Editing a minibinder against an integrase

The target is the integrase from Spiribacter halobius, possibly a single domain of it.

Target sequence: MSVARLNRLVEAVDDPELQEWLRGGLEAWRAGEDLDRALGLSGPQATKARDAAIRRCADLLDRDGALSTWAKAGHVEAAMKHYEGVVWPRRYSLPKRLADTPLKAALHEWMTMETANGVRPIRVQRALYEILCF

Starting binder sequence: NDNDDSEEGAIALLIIIILIIIAIRAANKKAKSPKEKKKIVKKAVKDAMKELKELQKKGKISPKQMKTAEKILKYIQSMY

Modelled complex:
């Protein structure tokens, strides 16, 4: 009975991406996954996603591979600080398709992992450098 | 403490969260600025947290389930 109510509520969500996220999460949870894992919010998964998004930012900012890892980290730091201060406050509310470029998509995923899961925020070139080295 | 992750607790938690998403979406259609949308979301998340804490006090959701709910609500809030 209560599961049927959950399914009706998920169908009432008017954002297809949110609806699919919830539907997929409920399906995985009913199959035995912990709820945070089923929704993609477990701490280890979120940390890996943050780091992958950081590496994707670096690749997109240095498509020619001409920059040292330290210089890439500086460009990544500047891009994220601009995203956090300028882009993030002006994003549309519920569609998670905030980014209109691959770089903005990576920055959005990075920001989301920090804000949603308690993944440690990273904004300093040295810490970004360490992530890019490994 | 993770001693009781009941199916009923998880269902109650998810109902509250999905209702908040629906309410946020409805209210944001009426919002006139990004600042107003952010304020609506922060209020909704705060109200959901208060309701979930009452359920935790009654033993209806476990501390682990409460922590999961916090993650989900922060994720929803980050969308704004």
């Amino acid at each position: 009975m209560s599961v049927a109510r959950l399914n009706r509520l998920v169908e009432a969500v008017d954002d297809p991406e949110l609806q699919e996220w919830l539907r997929g999460g409920l399906e995985a949870w009913r199959a035995g996954e912990d709820l945070d894992r089923a929704l993609g919010l477990s701490g280890p998964q979120a940390t890996k996603a943050r780091d992958a998004a950081i590496r994707r930012c670096a690749d997109l900012l240095d498509r020619d591979g001409a920059l040292s890892t330290w210089a890439k980290a500086g460009h990544v730091e500047a891009a994220m600080k601009h995203y956090e201060g300028v882009v993030w406050p002006r994003r549309y509310s519920l569609p998670k398709r905030l980014a209109d470029t691959p770089l903005k998509a990576a920055l959005h995923e990075w920001m989301t992992m920090e804000t949603a899961n308690g993944v440690r925020p990273i904004r300093v070139q040295r810490a970004l450098y360490e992530i890019l080295c490994f | 403490n993770d001693n009781d992750d009941s199916e009923e607790g998880a269902i109650a938690l998810l109902i509250i969260i999905i209702l908040i998403i629906i309410a946020i979406r409805a209210a944001n259609k009426k919002a006139k600025s990004p600042k107003e949308k952010k304020k609506i979301v922060k209020k909704a998340v705060k109200d959901a947290m208060k309701e979930l804490k009452e359920l935790q006090k009654k033993g209806k959701i476990s501390p682990k389930q409460m922590k999961t709910a916090e993650k989900i609500l922060k994720y929803i809030q980050s969308m704004y």

All structures and binding effects here are computed predictions, and experiments might show something different.

1. K37Y replaces a lysine in the binder's second helix that has no lasting contact with the target. The edit is predicted to stabilize the complex, and this variant becomes the working design. Tyr37 rests against target Pro95, so the benefit may come from laying an aromatic ring on proline's nonpolar surface. Elsewhere, target Asp15 trades a salt bridge with binder Arg25 for a hydrogen bond with binder Tyr80.

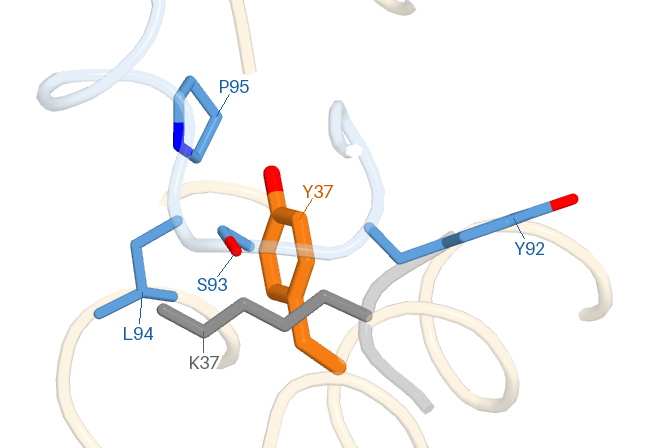
K37Y is shown with the old side chain in gray, the new one in orange, and target Tyr92, Ser93, Leu94 and Pro95 in blue. The close-ups each come from a single predicted structure, whose polar contacts are dashed; the discussion ignores those that don't recur across predictions.

2. L14S+T68I changes first-helix Leu14, which touches target Leu6, Trp29 and Leu35, and third-helix Thr68, which touches target Leu35 and Asp36. The modelled interface deteriorates sharply, and both edits are dropped. Ser14 reaches only Leu6, and Ile68 only Asp36. A small polar serine probably leaves a hydrophobic patch underfilled, although either edit could be responsible.

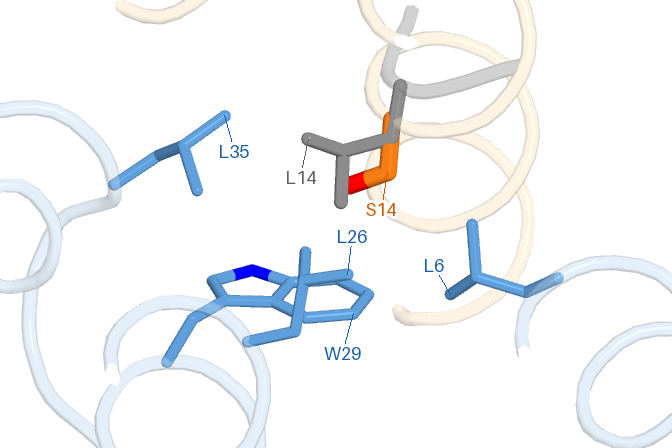
L14S is shown with target Leu6, Leu26, Trp29 and Leu35.

3. I20A+I21Y alters neighbors in the first helix: Ile20 has no regular partner, while Ile21 meets target Val13 and Leu22. The variant outperforms the working design in silico and takes its place. Ala20 stays out of contact, whereas Tyr21 lies against target Val13 and Leu18 and hydrogen-bonds to target Asp14. Tyrosine plausibly suits this boundary between nonpolar and acidic residues, but its effect is not separated from that of I20A.

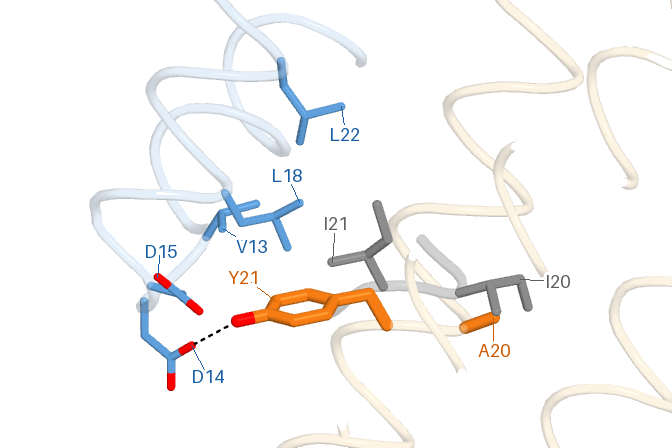
I20A+I21Y is shown with target Val13, Asp14, Asp15, Leu18 and Leu22.

4. K71L replaces a third-helix lysine that forms a salt bridge with target Asp36, hydrogen-bonds to the backbone of target Leu41, and touches both that residue and Asn117. The edit is predicted to destabilize the complex greatly and is not kept. Leu71 contacts target Leu41, Thr115 and Ala116, but this packing apparently cannot make up for the bonds formed by lysine's charged tip.

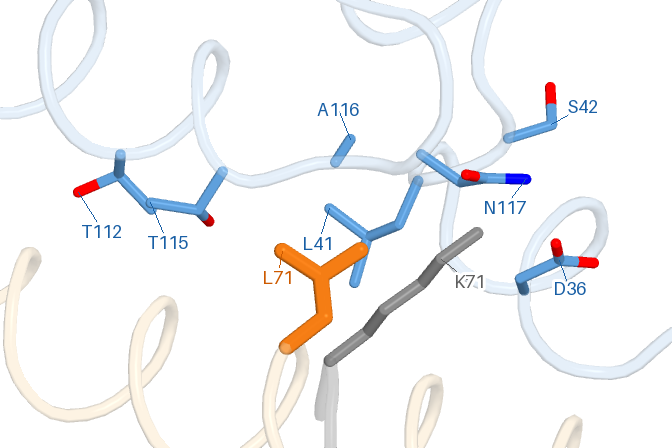
K71L appears among target residues including Asp36, Leu41, Thr115, Ala116 and Asn117.

5. D47A removes a charge from the second helix, where Asp47 makes no sustained target contact. The score is essentially unchanged, and the working design stands. Ala47 finds no partner either, which likely explains why the edit matters so little.

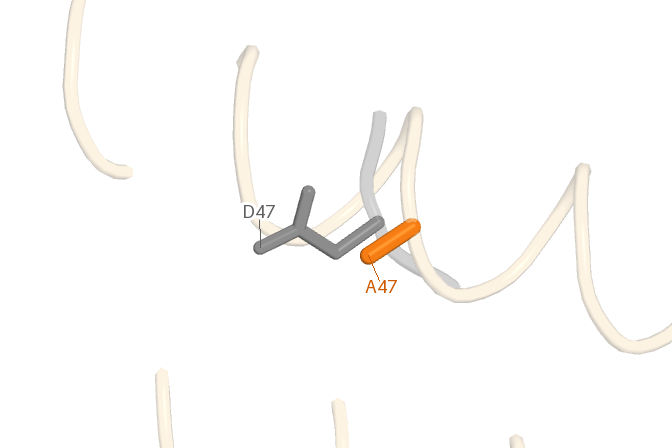
D47A is shown with no target residue near enough to draw.

6. K38Q+I72E changes second-helix Lys38, which leans on target Tyr92, and third-helix Ile72, which sits against target Leu35 and Leu39. The variant is far inferior by the score and is discarded. The binder cannot be placed reliably on the target, so its new contacts are unknown. Burying a carboxylate between leucines is a likely cost, though K38Q may contribute.

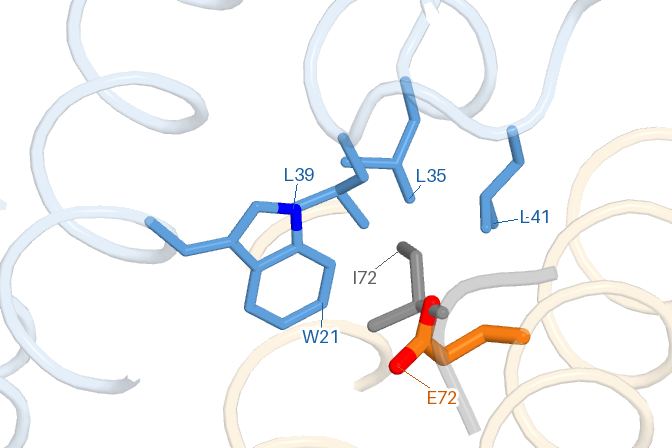
I72E is shown with target Trp21, Leu35, Leu39 and Leu41.

7. I15E+M79Q replaces first-helix Ile15, which touches target Met1, Arg5, Leu6 and Leu9, and third-helix Met79, which touches target Leu18. The modelled interface holds about level, and neither edit is carried forward. Glu15 retains those contacts except Met1, while Gln79 gives up Leu18 and hydrogen-bonds to target Arg97. Glutamate's carbon stem may supply enough packing here, or the two edits may offset each other.

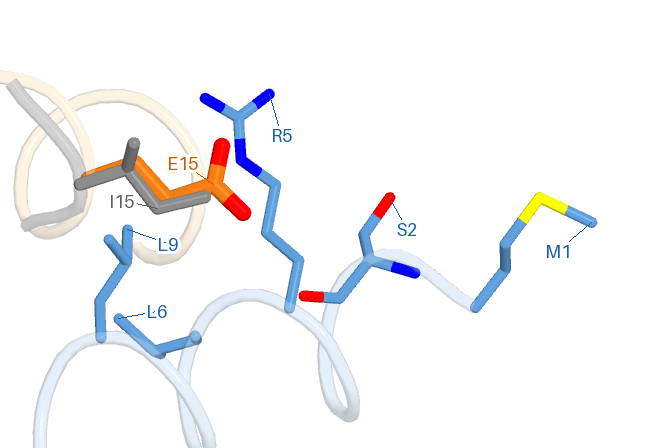
I15E appears beside target Met1, Ser2, Arg5, Leu6 and Leu9.

8. I16V+K71W shortens first-helix Ile16, which has no consistent contact, and replaces Lys71, the partner of target Asp36 and the Leu41 backbone. In silico the variant underperforms by a wide margin, so it is set aside. Val16 remains unengaged. Trp71 touches target Leu41, Thr112, Met113 and Ala116 and hydrogen-bonds to Thr115 and the Thr112 backbone, while binder Leu14 and Thr68 lose target Leu35. Together with K71L, this suggests that broader contact is a poor substitute for the lysine's interactions.

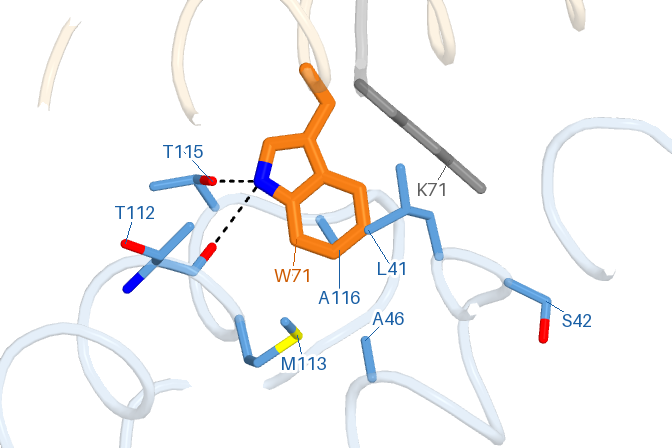
K71W appears among target residues including Leu41, Thr112, Met113, Thr115 and Ala116.

9. A10T+Y37K enlarges first-helix Ala10, next to target Trp29, and restores lysine in place of Tyr37, which now touches target Tyr92. Predicted stability is about the same, and the working design keeps Ala10 and Tyr37. Thr10 adds target Leu35, while Lys37 holds Tyr92 and hydrogen-bonds to the backbone of target Leu94. Tyrosine's earlier advantage may depend on its surroundings, or Thr10 may compensate for its loss.

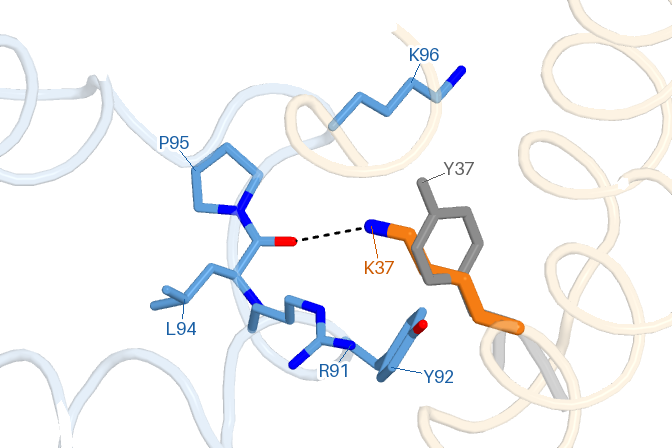
Y37K is shown with target Arg91, Tyr92, Leu94, Pro95 and Lys96.

10. K64N+T68Y edits the third helix, where Lys64 forms a salt bridge with target Asp34 and Thr68 meets target Leu35 and Asp36. The pair is predicted to destabilize the complex and is dropped. Asn64 has no lasting partner, and Tyr68 reaches only the residues that threonine did. The lost charge pair could explain the result, as could a bulky ring at position 68.

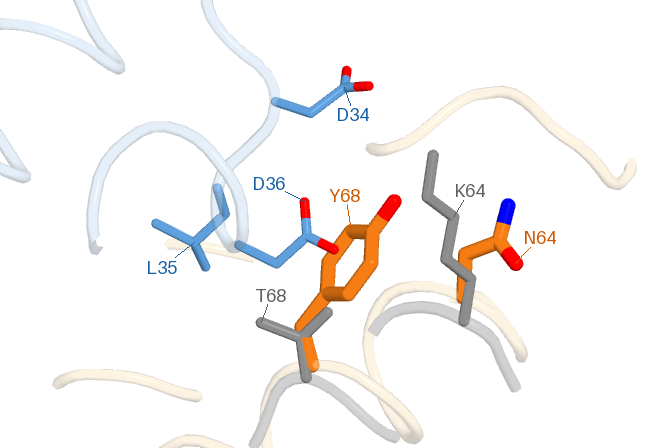
K64N+T68Y is shown with target Asp34, Leu35 and Asp36.

11. N28L+I76S changes first-helix Asn28, which only grazes target Pro95, and third-helix Ile76, which lies against target Leu18 and Trp21. By the score this variant is far inferior, and the working design stays. No dependable bound arrangement emerges from which to read contacts. Serine may leave the leucine and tryptophan poorly covered, but an effect of N28L cannot be excluded.

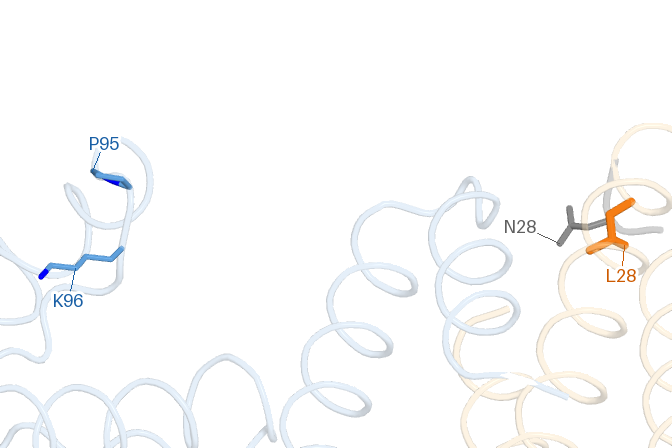
N28L appears near target Pro95 and Lys96.

12. I15V trims the isoleucine that touches target Met1, Arg5, Leu6 and Leu9. The variant performs much like the working design in silico and is not adopted. Val15 preserves all of these partners, suggesting that isoleucine's extra carbon adds little.

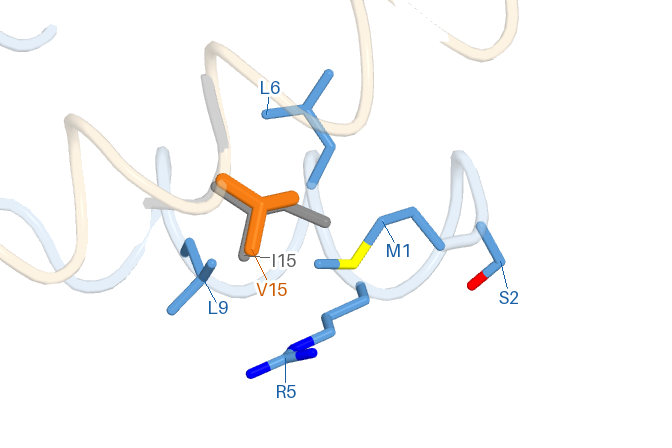
I15V appears beside target Met1, Ser2, Arg5, Leu6 and Leu9.

13. I11M replaces a first-helix isoleucine nestled against target Met1, Ser2, Val3 and Leu6. The modelled interface deteriorates, so Ile11 remains. Met11 keeps Ser2 and Val3 and reaches target Trp29, but loses Met1 and Leu6. Binder Leu14, Leu19 and Lys71 also part from target Leu35, Leu9 and Asp36, respectively. The branched isoleucine may seat the helix better than a longer, more flexible methionine.

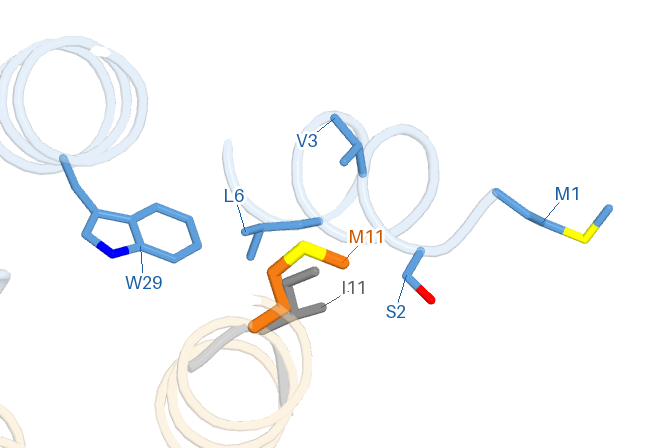
I11M is shown with target Met1, Ser2, Val3, Leu6 and Trp29.

14. P34E+S78A changes second-helix Pro34, which touches target Ser93, and third-helix Ser78, which hydrogen-bonds to target Thr112 and, through its backbone, to target His108. The variant is superior by the score and becomes the working design. Glu34 forms a salt bridge with target Arg91 and rests on target Leu94. Ala78 loses the bond to Thr112 but still touches it, keeps the His108 bond, and gains a backbone-to-backbone hydrogen bond with target Lys96. Either edit could help secure this stretch of the target, apparently outweighing the loss of binder Lys29's salt bridge with target Asp14.

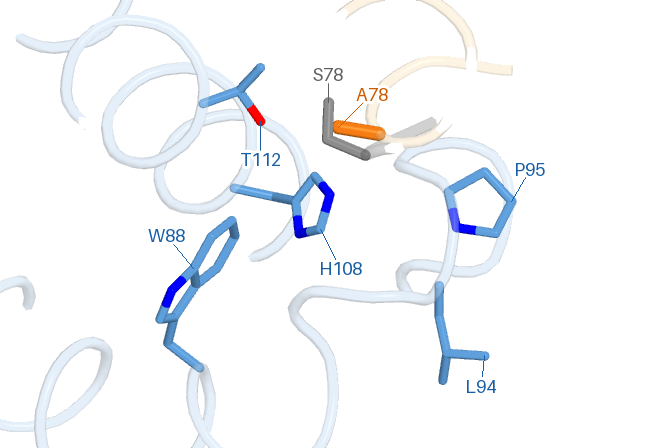
S78A is shown with target Trp88, Leu94, Pro95, His108 and Thr112.

15. M79T shortens a methionine that now lies against target Lys96, Glu109 and Thr112. Little change in stability is predicted, and Met79 is retained. Thr79 gives up that packing, while its backbone hydrogen-bonds to the backbone of target Arg97. As with Gln79, a polar contact may balance the packing lost at the end of this helix.

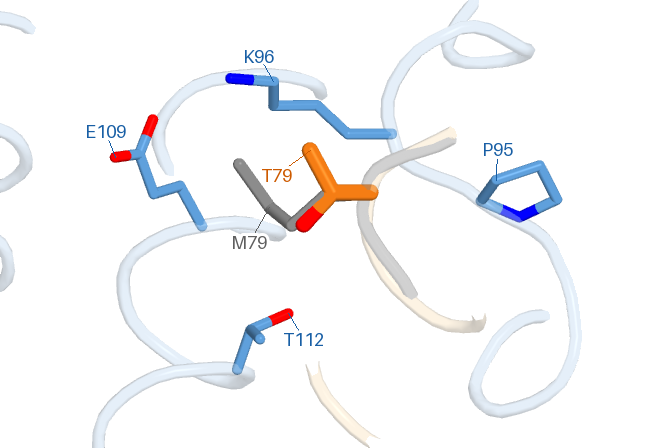
M79T appears near target Pro95, Lys96, Glu109 and Thr112.

16. Y21I+A78S restores two starting residues, replacing Tyr21, which engages target Val13, Asp14 and Leu18, and Ala78, which engages target Lys96, His108 and Thr112. The variant underperforms severely in silico and is discarded. Ile21 keeps the nonpolar contacts but lacks the hydrogen bond to Asp14, and Ser78 lacks the backbone bond to Lys96. Binder Ile11 also loses target Ser2 and Val3. The missing hydrogen bonds probably matter, though the cost cannot be divided between the edits.

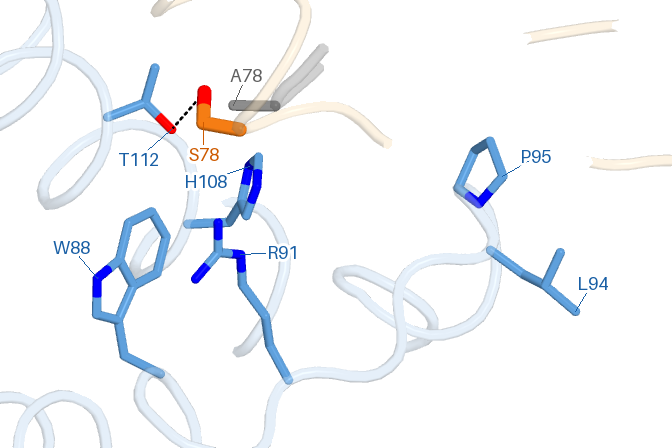
A78S is shown with target Trp88, Arg91, Leu94, Pro95, His108 and Thr112.

17. I16K puts a charge in place of Ile16, which has no persistent target contact. The modelled interface neither improves nor deteriorates appreciably, and the edit is left out. Lys16 is likewise unengaged, so this position probably contributes little to the interface.

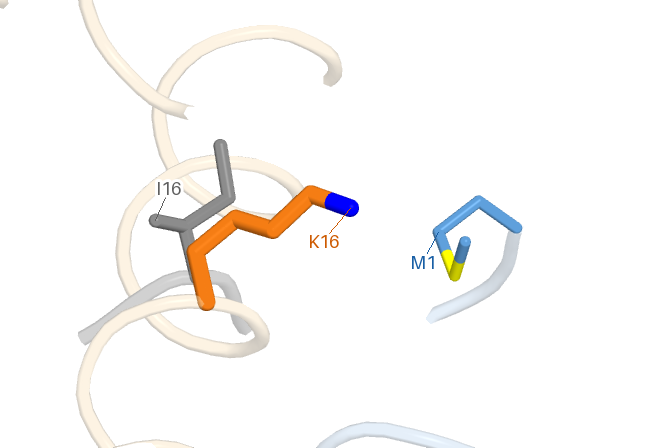
I16K appears near target Met1.

The best design overall is variant 14, which carries I20A+I21Y+P34E+K37Y+S78A. It is far superior to the starting binder by the score, and its interface is predicted with confidence.

Final binder sequence: NDNDDSEEGAIALLIIIILAYIAIRAANKKAKSEKEYKKIVKKAVKDAMKELKELQKKGKISPKQMKTAEKILKYIQAMY

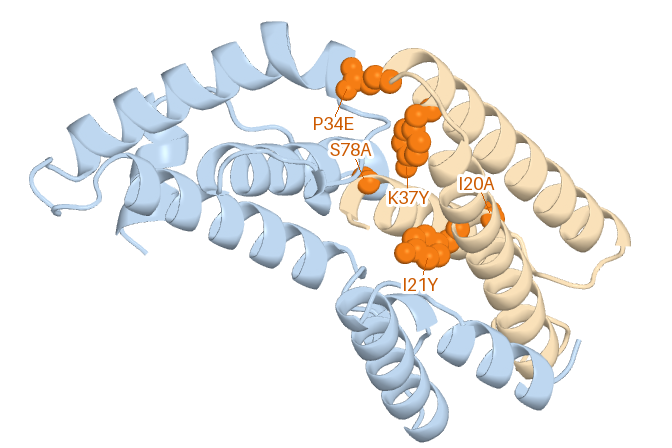
The final complex is shown with the target in pale blue, the binder in pale orange, and side chains that differ from the start as orange spheres.

Against this target, the predictions favor a hydrophobic center formed by the binder's first and third helices. Binder Ile11, Leu14 and Ile18 cover target Leu6, Leu9, Leu22, Trp29 and Leu35, while binder Ile72, Tyr75 and Ile76 meet target Leu18, Trp21, Leu39 and Leu41. Methionine is disfavored at position 11. Variants with polar residues at 14, 72 or 76 fare much worse, although each includes a second edit.

Around that center, the predictions favor specific polar partners. The clearest is binder Lys71, bonded to target Asp36 and the Leu41 backbone, where hydrophobic replacements are best avoided. Paired edits also support binder Tyr21 beside target Asp14, binder Lys64 facing target Asp34 with threonine kept at 68, and binder Glu34 and Ala78 beside target Arg91 and Lys96. Binder Tyr37 is favored near target Pro95, though perhaps only in some settings. Binder positions 15, 16, 47 and 79 appear to tolerate other side chains, with no predicted gain from those tried.